# Reading the interface between a minibinder and a SnoaL-like protein

The target is a SnoaL-like domain-containing protein: MEDREVRALLERHWSDVMDQDVVHEIYRQDAVLEFPQSGERFVGVANIRGFRDAYPATVTFAIRRMRGGGEFWVTEGEIAYDGGSPLRTVTIMEFRDGAVARETIYVAEPWEPPAWRARWTEAGGDGGGREPGHDAGA

The starting design is a 71-residue minibinder with three helices: SRAERRIERLLRRVDRLARQFQAAAGDGPRNARVLKRWKRATLAFRQYLAKNFKGEEAREYVRRVLEIIGR

This is the structural model for those sequences.
């Protein structure tokens, strides 16, 4: 399967994350979905589909960036529950024979950038101009 | 506050229904009934949260409900 075809498959996978048939088309029957942050492993598409079907919230997902090639792909995304504030995701997918054999998911909440780092960042570091410009003892 | 008491009650209901859903495994009709109530309770919690809380406090409540329902 060419990389362009894999990208289209993944875009479809996330296009309607509440459609259980669309979401689960991508998986091998023996796929393993893992959340390393909890230690959970869902072995087999029946178990993967089962927990998603029972999940007690409406989920939305937005792709931020998708990178990879061949049988190894990484999607950075945003996930939100019932219209709440989005969390950031990293989803690692390993394919075998044109279908996902393993999926590893990290879910993280964003944090406010701490002010003491502002002088080394490119995001808005010049906007205030009046903030302390160094880390001398306060 | 009244809002804090209300959201705490909503969160406790989400948790109680999660336990009832777990307990209903193997009882198809009960399991389906409890799941529907759990989904409604979680939605009620999230709607109240969105209307009455913001910023870091809201993010804290999101983290707490995700400890119950998972990601």
């Amino acid at each position: 399967m060419e990389d362009r075809e894999v990208r289209a498959l993944l875009e479809r996978h996330w296009s309607d994350v509440m459609d259980q048939d669309v979401v689960h088309e991508i998986y091998r029957q023996d796929a393993v979905l893992e959340f390393p942050q909890s230690g959970e492993r869902f072995v087999g598409v029946a178990n993967i589909r089962g927990f998603r079907d029972a999940y007690p919230a409406t989920v939305t997902f937005a792709i931020r960036r998708m990178r990879g090639g061949g049988e190894f792909w990484v999607t950075e995304g945003e996930i939100a529950y019932d219209g709440g504030s989005p969390l950031r995701t990293v989803t690692i997918m390993e394919f075998r024979d044109g279908a996902v054999a393993r999926e590893t998911i990290y879910v993280a909440e964003p944090w406010e950038p701490p002010a003491w780092r502002a002088r080394w960042t490119e995001a808005g570091g010049d906007g205030g101009g009046r903030e302390p410009g160094h880390d001398a003892g306060a | 506050s009244r809002a804090e008491r209300r959201i705490e009650r909503l969160l406790r209901r989400v948790d109680r229904l999660a336990r009832q859903f777990q307990a209903a495994a193997g009882d198809g009709p009960r399991n389906a009934r409890v799941l529907k109530r759990w989904k409604r309770a979680t939605l009620a919690f999230r709607q109240y949260l969105a209307k009455n809380f913001k910023g870091e406090e809201a993010r804290e409540y999101v983290r707490r409900v995700l400890e119950i329902i998972g990601r």

The site includes the target stretch from Asp53 to Pro56, where a helix runs into a loop, along with strand residues Tyr81 and Val107 and loop residue Asp82. The binder's first helix touches target Ala54, its second lies across Pro56 and reaches Tyr81 and Asp82, and its third helix and short tail meet Tyr55, Pro56, Tyr81 and Val107.

All structures here are computer models, and the effects on binding are predicted from them, not measured. Each mutant changes the binder and is compared with the working design, meaning the best one so far.

## 1. p.Phe21Ser/p.Arg71Met

Predicted affinity decreases with p.Phe21Ser/p.Arg71Met. In the starting design, Phe21 in helix 1 rests against target Ala54, and the terminal Arg71 lies against target Val107. Serine gives up a broad nonpolar surface, while methionine removes a charge and hydrogen-bond donors. Either could matter, but the mutant cannot be placed reliably on the target. Neither change is kept.

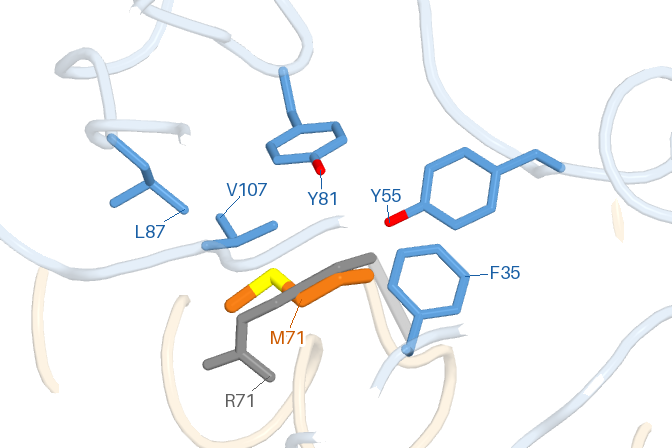
The p.Arg71Met change near target Phe35, Tyr81 and Val107, with the old side chain gray, the new one orange and target residues blue. These views use one predicted model apiece and draw its polar contacts as dashes; the text counts only contacts that most of the models share.

## 2. p.Thr42Trp

The p.Thr42Trp change is predicted to weaken binding greatly. Thr42, in helix 2, sits against target Pro56. The mutant has no trustworthy bound model, but a reasonable inference is that a bulky indole does not fit where a small threonine meets the rigid proline ring. Threonine stays.

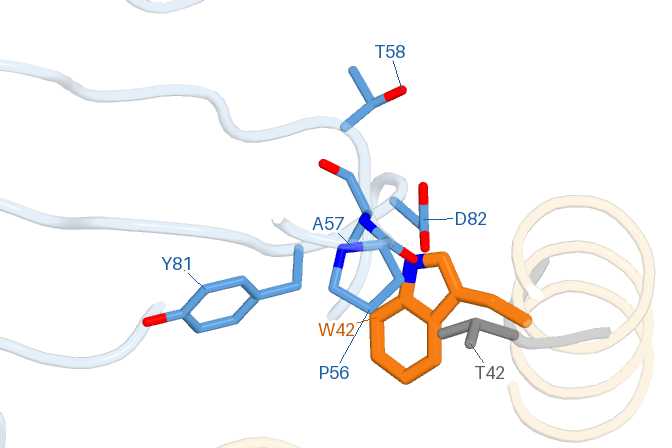
The p.Thr42Trp change, overlaid on the working design's pose near target Pro56, Ala57 and Tyr81.

## 3. p.Arg46Ile/p.Ile69Val

With p.Arg46Ile/p.Ile69Val, the modelled interaction gets much weaker. Arg46 in helix 2 contacts target Tyr81 and Asp82 and hydrogen-bonds to the Tyr81 backbone. Ile69 in helix 3 nestles against target Tyr55 and Pro56. Both replacements are shorter and may fail to reach those partners, though the mutant's placement is uncertain and the two effects cannot be separated. The pair is dropped.

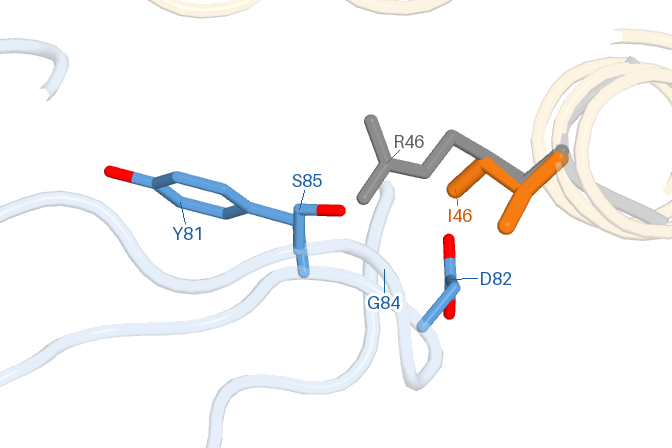
The p.Arg46Ile change, overlaid on the working design's pose beside target Tyr81 and Asp82.

## 4. p.Val62Arg

Predicted affinity increases with p.Val62Arg. Val62, in helix 3, has no consistent contact with the target, whereas arginine just reaches target Ser85. A long, polar side chain plausibly suits this loop better than a short, greasy one, although so light a contact explains little by itself. Arg62 joins the working design.

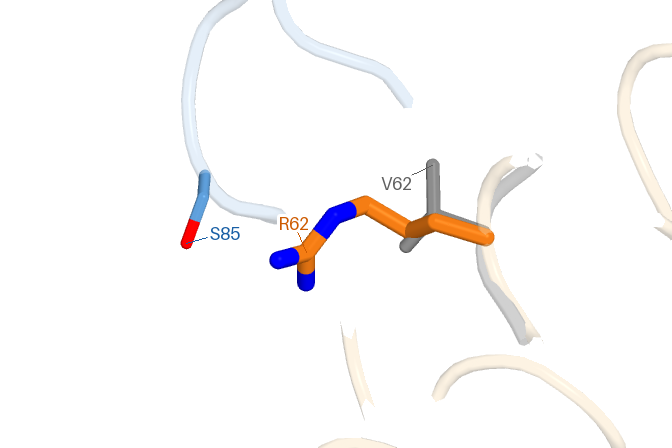
The p.Val62Arg change beside target Ser85.

## 5. p.Arg71Phe

The p.Arg71Phe change is predicted to weaken binding. It replaces the flexible, charged side chain lying against target Val107 with a purely nonpolar ring, and no dependable bound arrangement emerges. Although valine is a natural partner for hydrophobic groups, hydrophobicity alone seems insufficient at the binder's tip. The change is discarded.

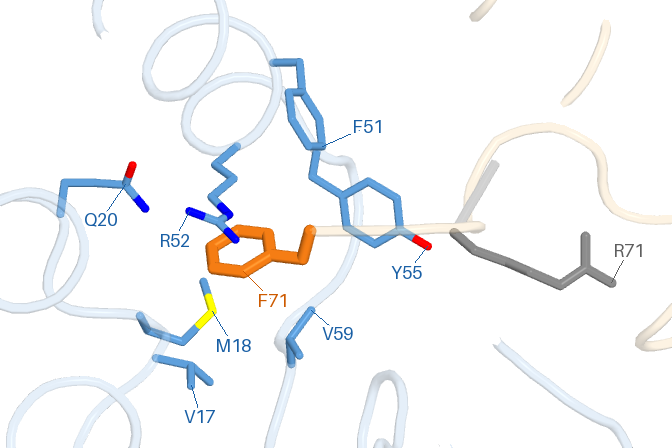
The p.Arg71Phe change, overlaid on the working design's pose near target Met18, Phe51 and Tyr55.

## 6. p.Leu35Met/p.Arg46Val

For p.Leu35Met/p.Arg46Val, predicted affinity decreases sharply. In the working design's helix 2, Leu35 covers target Ala54, and Arg46 lies along target Tyr81 and Asp82. The new contacts cannot be read with confidence. As in mutant 3, a short, beta-branched residue at position 46 accompanies a large loss, which casts suspicion on valine without clearing methionine. Neither is carried forward.

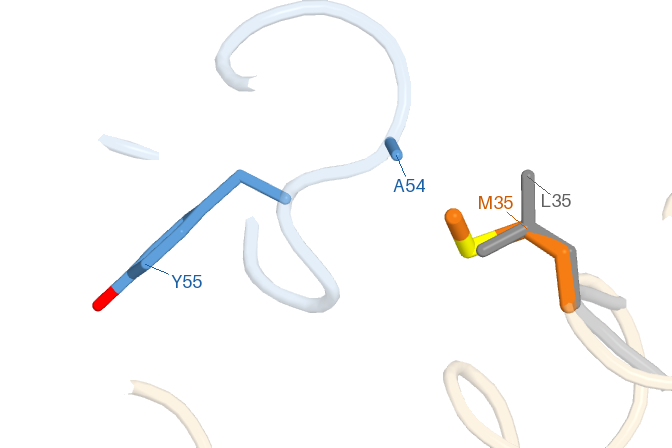
The p.Leu35Met change, overlaid on the working design's pose beside target Ala54 and Tyr55.

## 7. p.Arg71Tyr

The modelled interaction gets weaker with p.Arg71Tyr. Whether tyrosine keeps arginine's contact with target Val107 is unclear, because the complex is not reliably modelled. Its hydroxyl can hydrogen-bond, yet it loses ground as phenylalanine does, suggesting that a six-membered ring has an awkward size or shape here. The working design is unchanged.

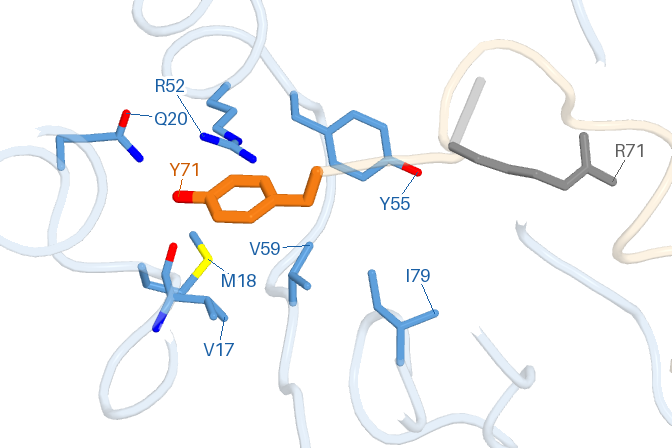
The p.Arg71Tyr change, overlaid on the working design's pose near target Met18, Arg52 and Tyr55.

## 8. p.Lys39Ile

A large decrease in predicted affinity follows p.Lys39Ile. Lys39 in helix 2 hydrogen-bonds to the backbone of target Asp53 and leans on Pro56. Isoleucine cannot make that side-chain bond, and it puts branched bulk close to the helix. With no convincing model of the mutant complex, lost reach, lost charge and altered shape all remain possible causes. Lysine stays.

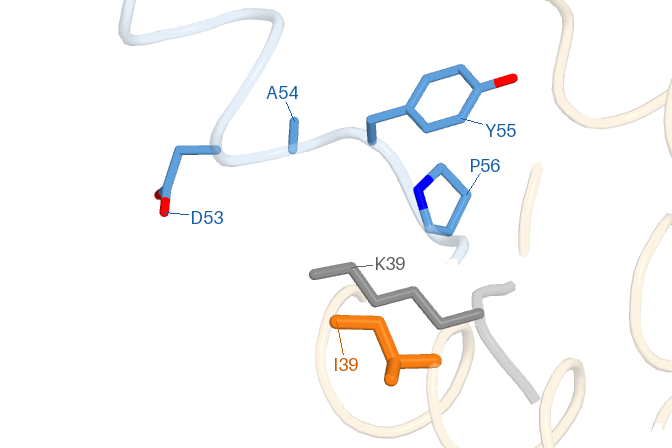
The p.Lys39Ile change alongside target Asp53, Ala54, Tyr55 and Pro56.

## 9. p.Leu35Asp/p.Lys39Asn

Together, p.Leu35Asp/p.Lys39Asn are predicted to weaken binding greatly. Aspartate puts a negative charge where leucine covers target Ala54, next to the acidic Asp53. Asparagine is polar, but may be too short to reproduce lysine's contacts with target Asp53 and Pro56. These are inferences, since the mutant's position is unresolved. Both changes are set aside.

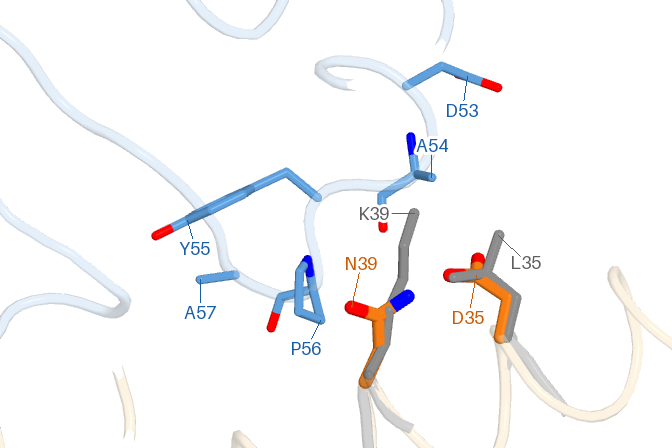
The p.Leu35Asp/p.Lys39Asn changes, overlaid on the working design's pose along target Asp53 to Ala57.

## 10. p.Trp38Ile/p.Arg71His

With p.Trp38Ile/p.Arg71His, the modelled interaction gets stronger. Ile38 in helix 2 touches target Pro56, as tryptophan does. His71 keeps the contact with target Val107, adds one with Phe35 and hydrogen-bonds to Tyr81, so its compact ring supplies both packing and polarity.

Elsewhere, binder Phe21 loses target Ala54, binder Thr42 loses target Pro56, and binder Lys39 loses its bond to the target Asp53 backbone. The new contacts point to histidine as the source of the gain, but this mutant does not isolate it. Both changes enter the working design.

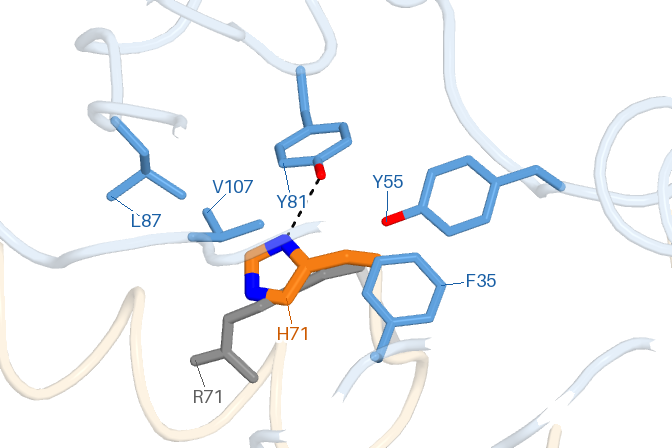
The p.Arg71His change among target Phe35, Tyr81 and Val107.

## 11. p.Arg62Leu

Predicted affinity decreases steeply with p.Arg62Leu. In the current working design, Arg62 does more than it does in mutant 4: it hydrogen-bonds to the backbone of target Ser85, lies against Leu87 and forms a salt bridge with Glu109. Leucine only grazes Ser85 and Leu87. Losing the polar interactions probably contributes to the drop, and arginine is retained.

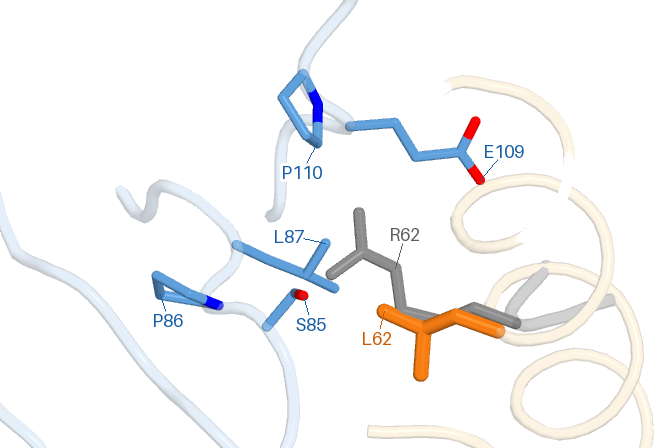
The p.Arg62Leu change near target Ser85, Leu87 and Glu109.

## 12. p.Leu66Phe

The p.Leu66Phe change leaves predicted affinity about the same. Leu66 in helix 3 rests on target Tyr81. Phenylalanine preserves that contact and reaches Leu87, while binder Arg63 settles against target Glu109. The extra contacts bring no clear benefit, perhaps because leucine already covers the useful surface. Leu66 remains.

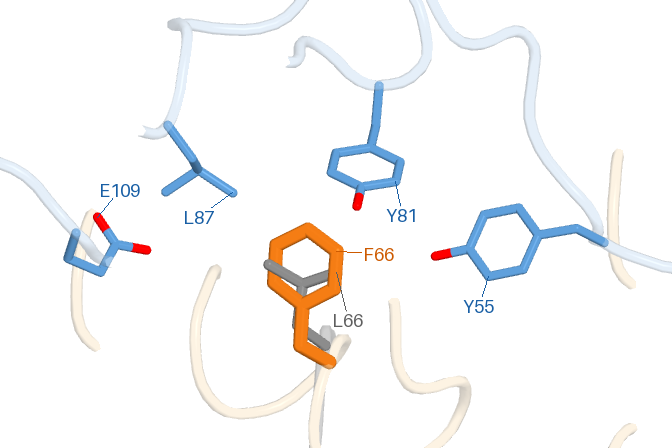
The p.Leu66Phe change near target Tyr55, Tyr81 and Leu87.

## 13. p.Arg63Lys

With p.Arg63Lys, the modelled interaction is essentially unchanged. Arg63 in helix 3 only brushes target Glu109, and lysine makes fuller contact with it. Both offer a flexible, positive side chain near an acidic residue, which may be why they look interchangeable. The working design keeps arginine.

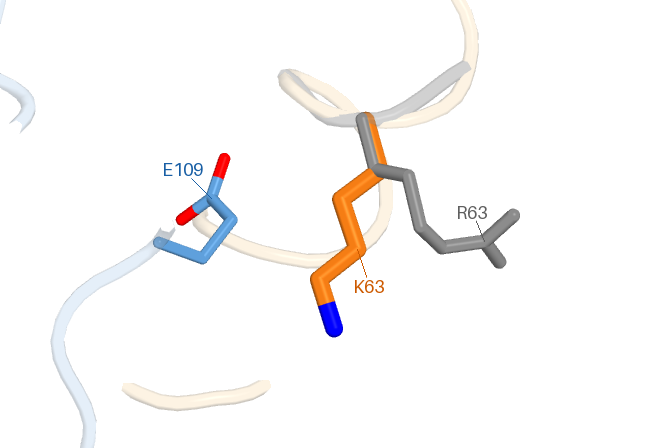
The p.Arg63Lys change beside target Glu109.

## 14. p.His71Ile

The p.His71Ile change is predicted to weaken binding substantially. Isoleucine still contacts target Phe35 and Val107, but the hydrogen bond to Tyr81 disappears. Binder Arg62 also loses its bond to the target Ser85 backbone and its contact with Leu87. This single change shows that histidine matters in the model, possibly because its hydrogen bond helps position the neighbouring helix. His71 stays.

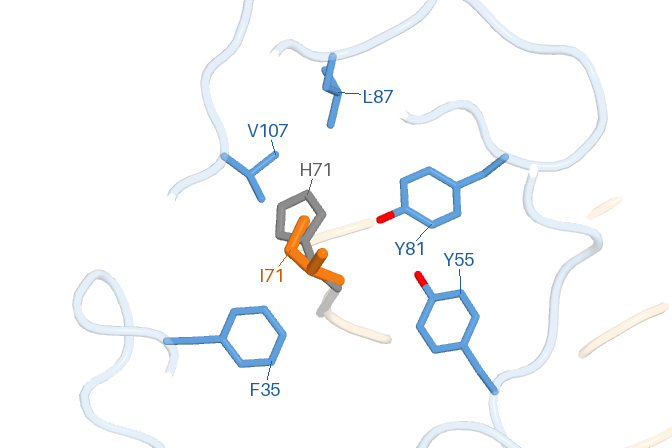
The p.His71Ile change among target Phe35, Tyr81 and Val107.

## 15. p.Leu43His/p.Arg62Gly

For p.Leu43His/p.Arg62Gly, predicted affinity decreases. Leu43 in helix 2 sits against target Asp82, which histidine hardly reaches. Glycine gives up Arg62's interactions with target Ser85, Leu87 and Glu109, although binder Arg63 gains contact with Glu109. The loss is milder than with leucine at position 62, and the contacts do not clearly explain why. Neither change is kept.

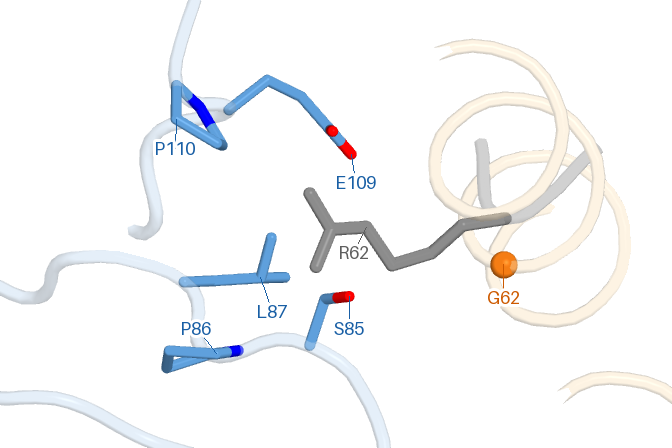
The p.Arg62Gly change near target Ser85, Leu87 and Glu109.

## 16. p.Leu35Trp/p.Leu66Gln

The modelled interaction gets far weaker with p.Leu35Trp/p.Leu66Gln. Trp35 keeps the contact with target Ala54 and adds a hydrogen bond to its backbone. Gln66 stays against target Tyr81 and adds a hydrogen bond to Tyr55. The contacts therefore do not explain the loss. Accommodating tryptophan or stripping water from glutamine might cost more than the new bonds return. Both leucines remain.

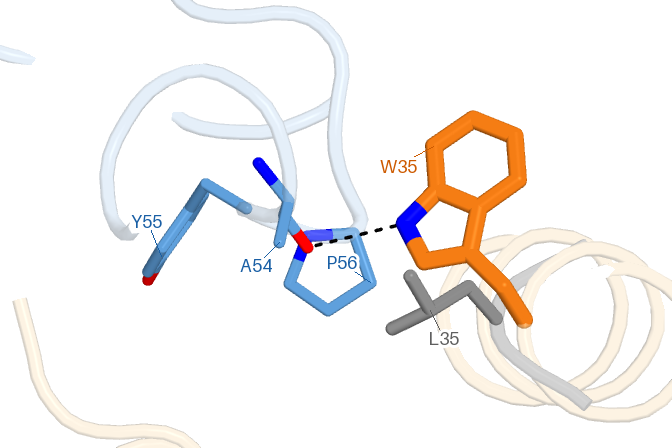
The p.Leu35Trp change beside target Ala54, Tyr55 and Pro56.

## 17. p.Ile38Trp/p.Arg46Phe

Together, p.Ile38Trp/p.Arg46Phe are predicted to strengthen binding. Position 38 returns to tryptophan, still against target Pro56. Phe46 keeps contact with target Tyr81 and Asp82, giving up the salt bridge that Arg46 makes with Asp82 in the working design. A positive charge thus appears dispensable there when a broad ring covers the surface.

The contacts of binder Phe21, Lys39 and Thr42 that vanish in mutant 10 all return. Since they leave and come back with Trp38, it may help seat this face of the binder, but neither change can claim the gain alone. Both are kept.

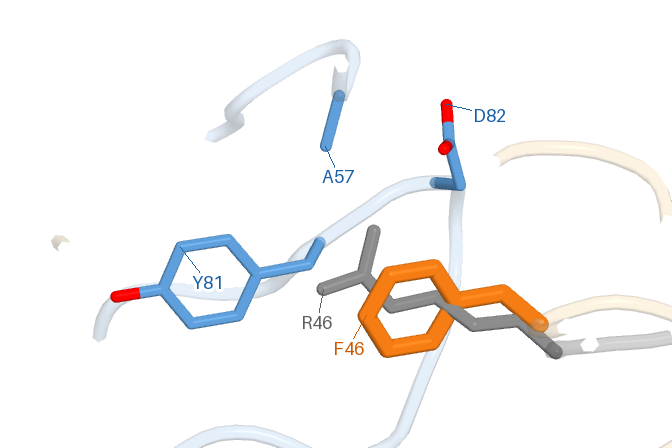
The p.Arg46Phe change near target Ala57, Tyr81 and Asp82.

## What this target wants from a binder

The best design overall is mutant 17: SRAERRIERLLRRVDRLARQFQAAAGDGPRNARVLKRWKRATLAFFQYLAKNFKGEEAREYRRRVLEIIGH

It differs from the start by p.Arg46Phe/p.Val62Arg/p.Arg71His. Its predicted binding is much stronger, and its interface is modelled with confidence.

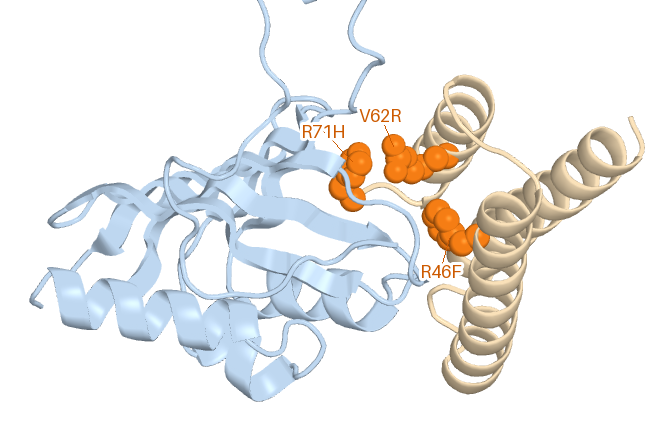
The whole final complex, with the target pale blue, the binder pale orange and side chains that differ from the start shown as orange spheres.

Along target Asp53 to Ala57, the predictions favor a close-fitting, mostly nonpolar binder face: Phe21 and Leu35 against Ala54, Trp38, a small Thr42 and Ile69 around Pro56, and a long Lys39 reaching the Asp53 backbone. Around target Tyr81 and Asp82, they favor a large side chain such as phenylalanine at binder position 46, with leucine or phenylalanine at 66.

The clearest polar preferences are binder Arg62, spanning target Ser85, Leu87 and Glu109, and binder His71, which fits against target Phe35 and Val107 while hydrogen-bonding to Tyr81. Binder position 63 accepts arginine or lysine.

The predictions argue against tryptophan at 42, isoleucine at 39, leucine at 62, and tyrosine or purely hydrophobic residues at 71. On the weaker evidence of paired changes, they also disfavor short, branched residues at 46, aspartate or tryptophan at 35, and glutamine at 66.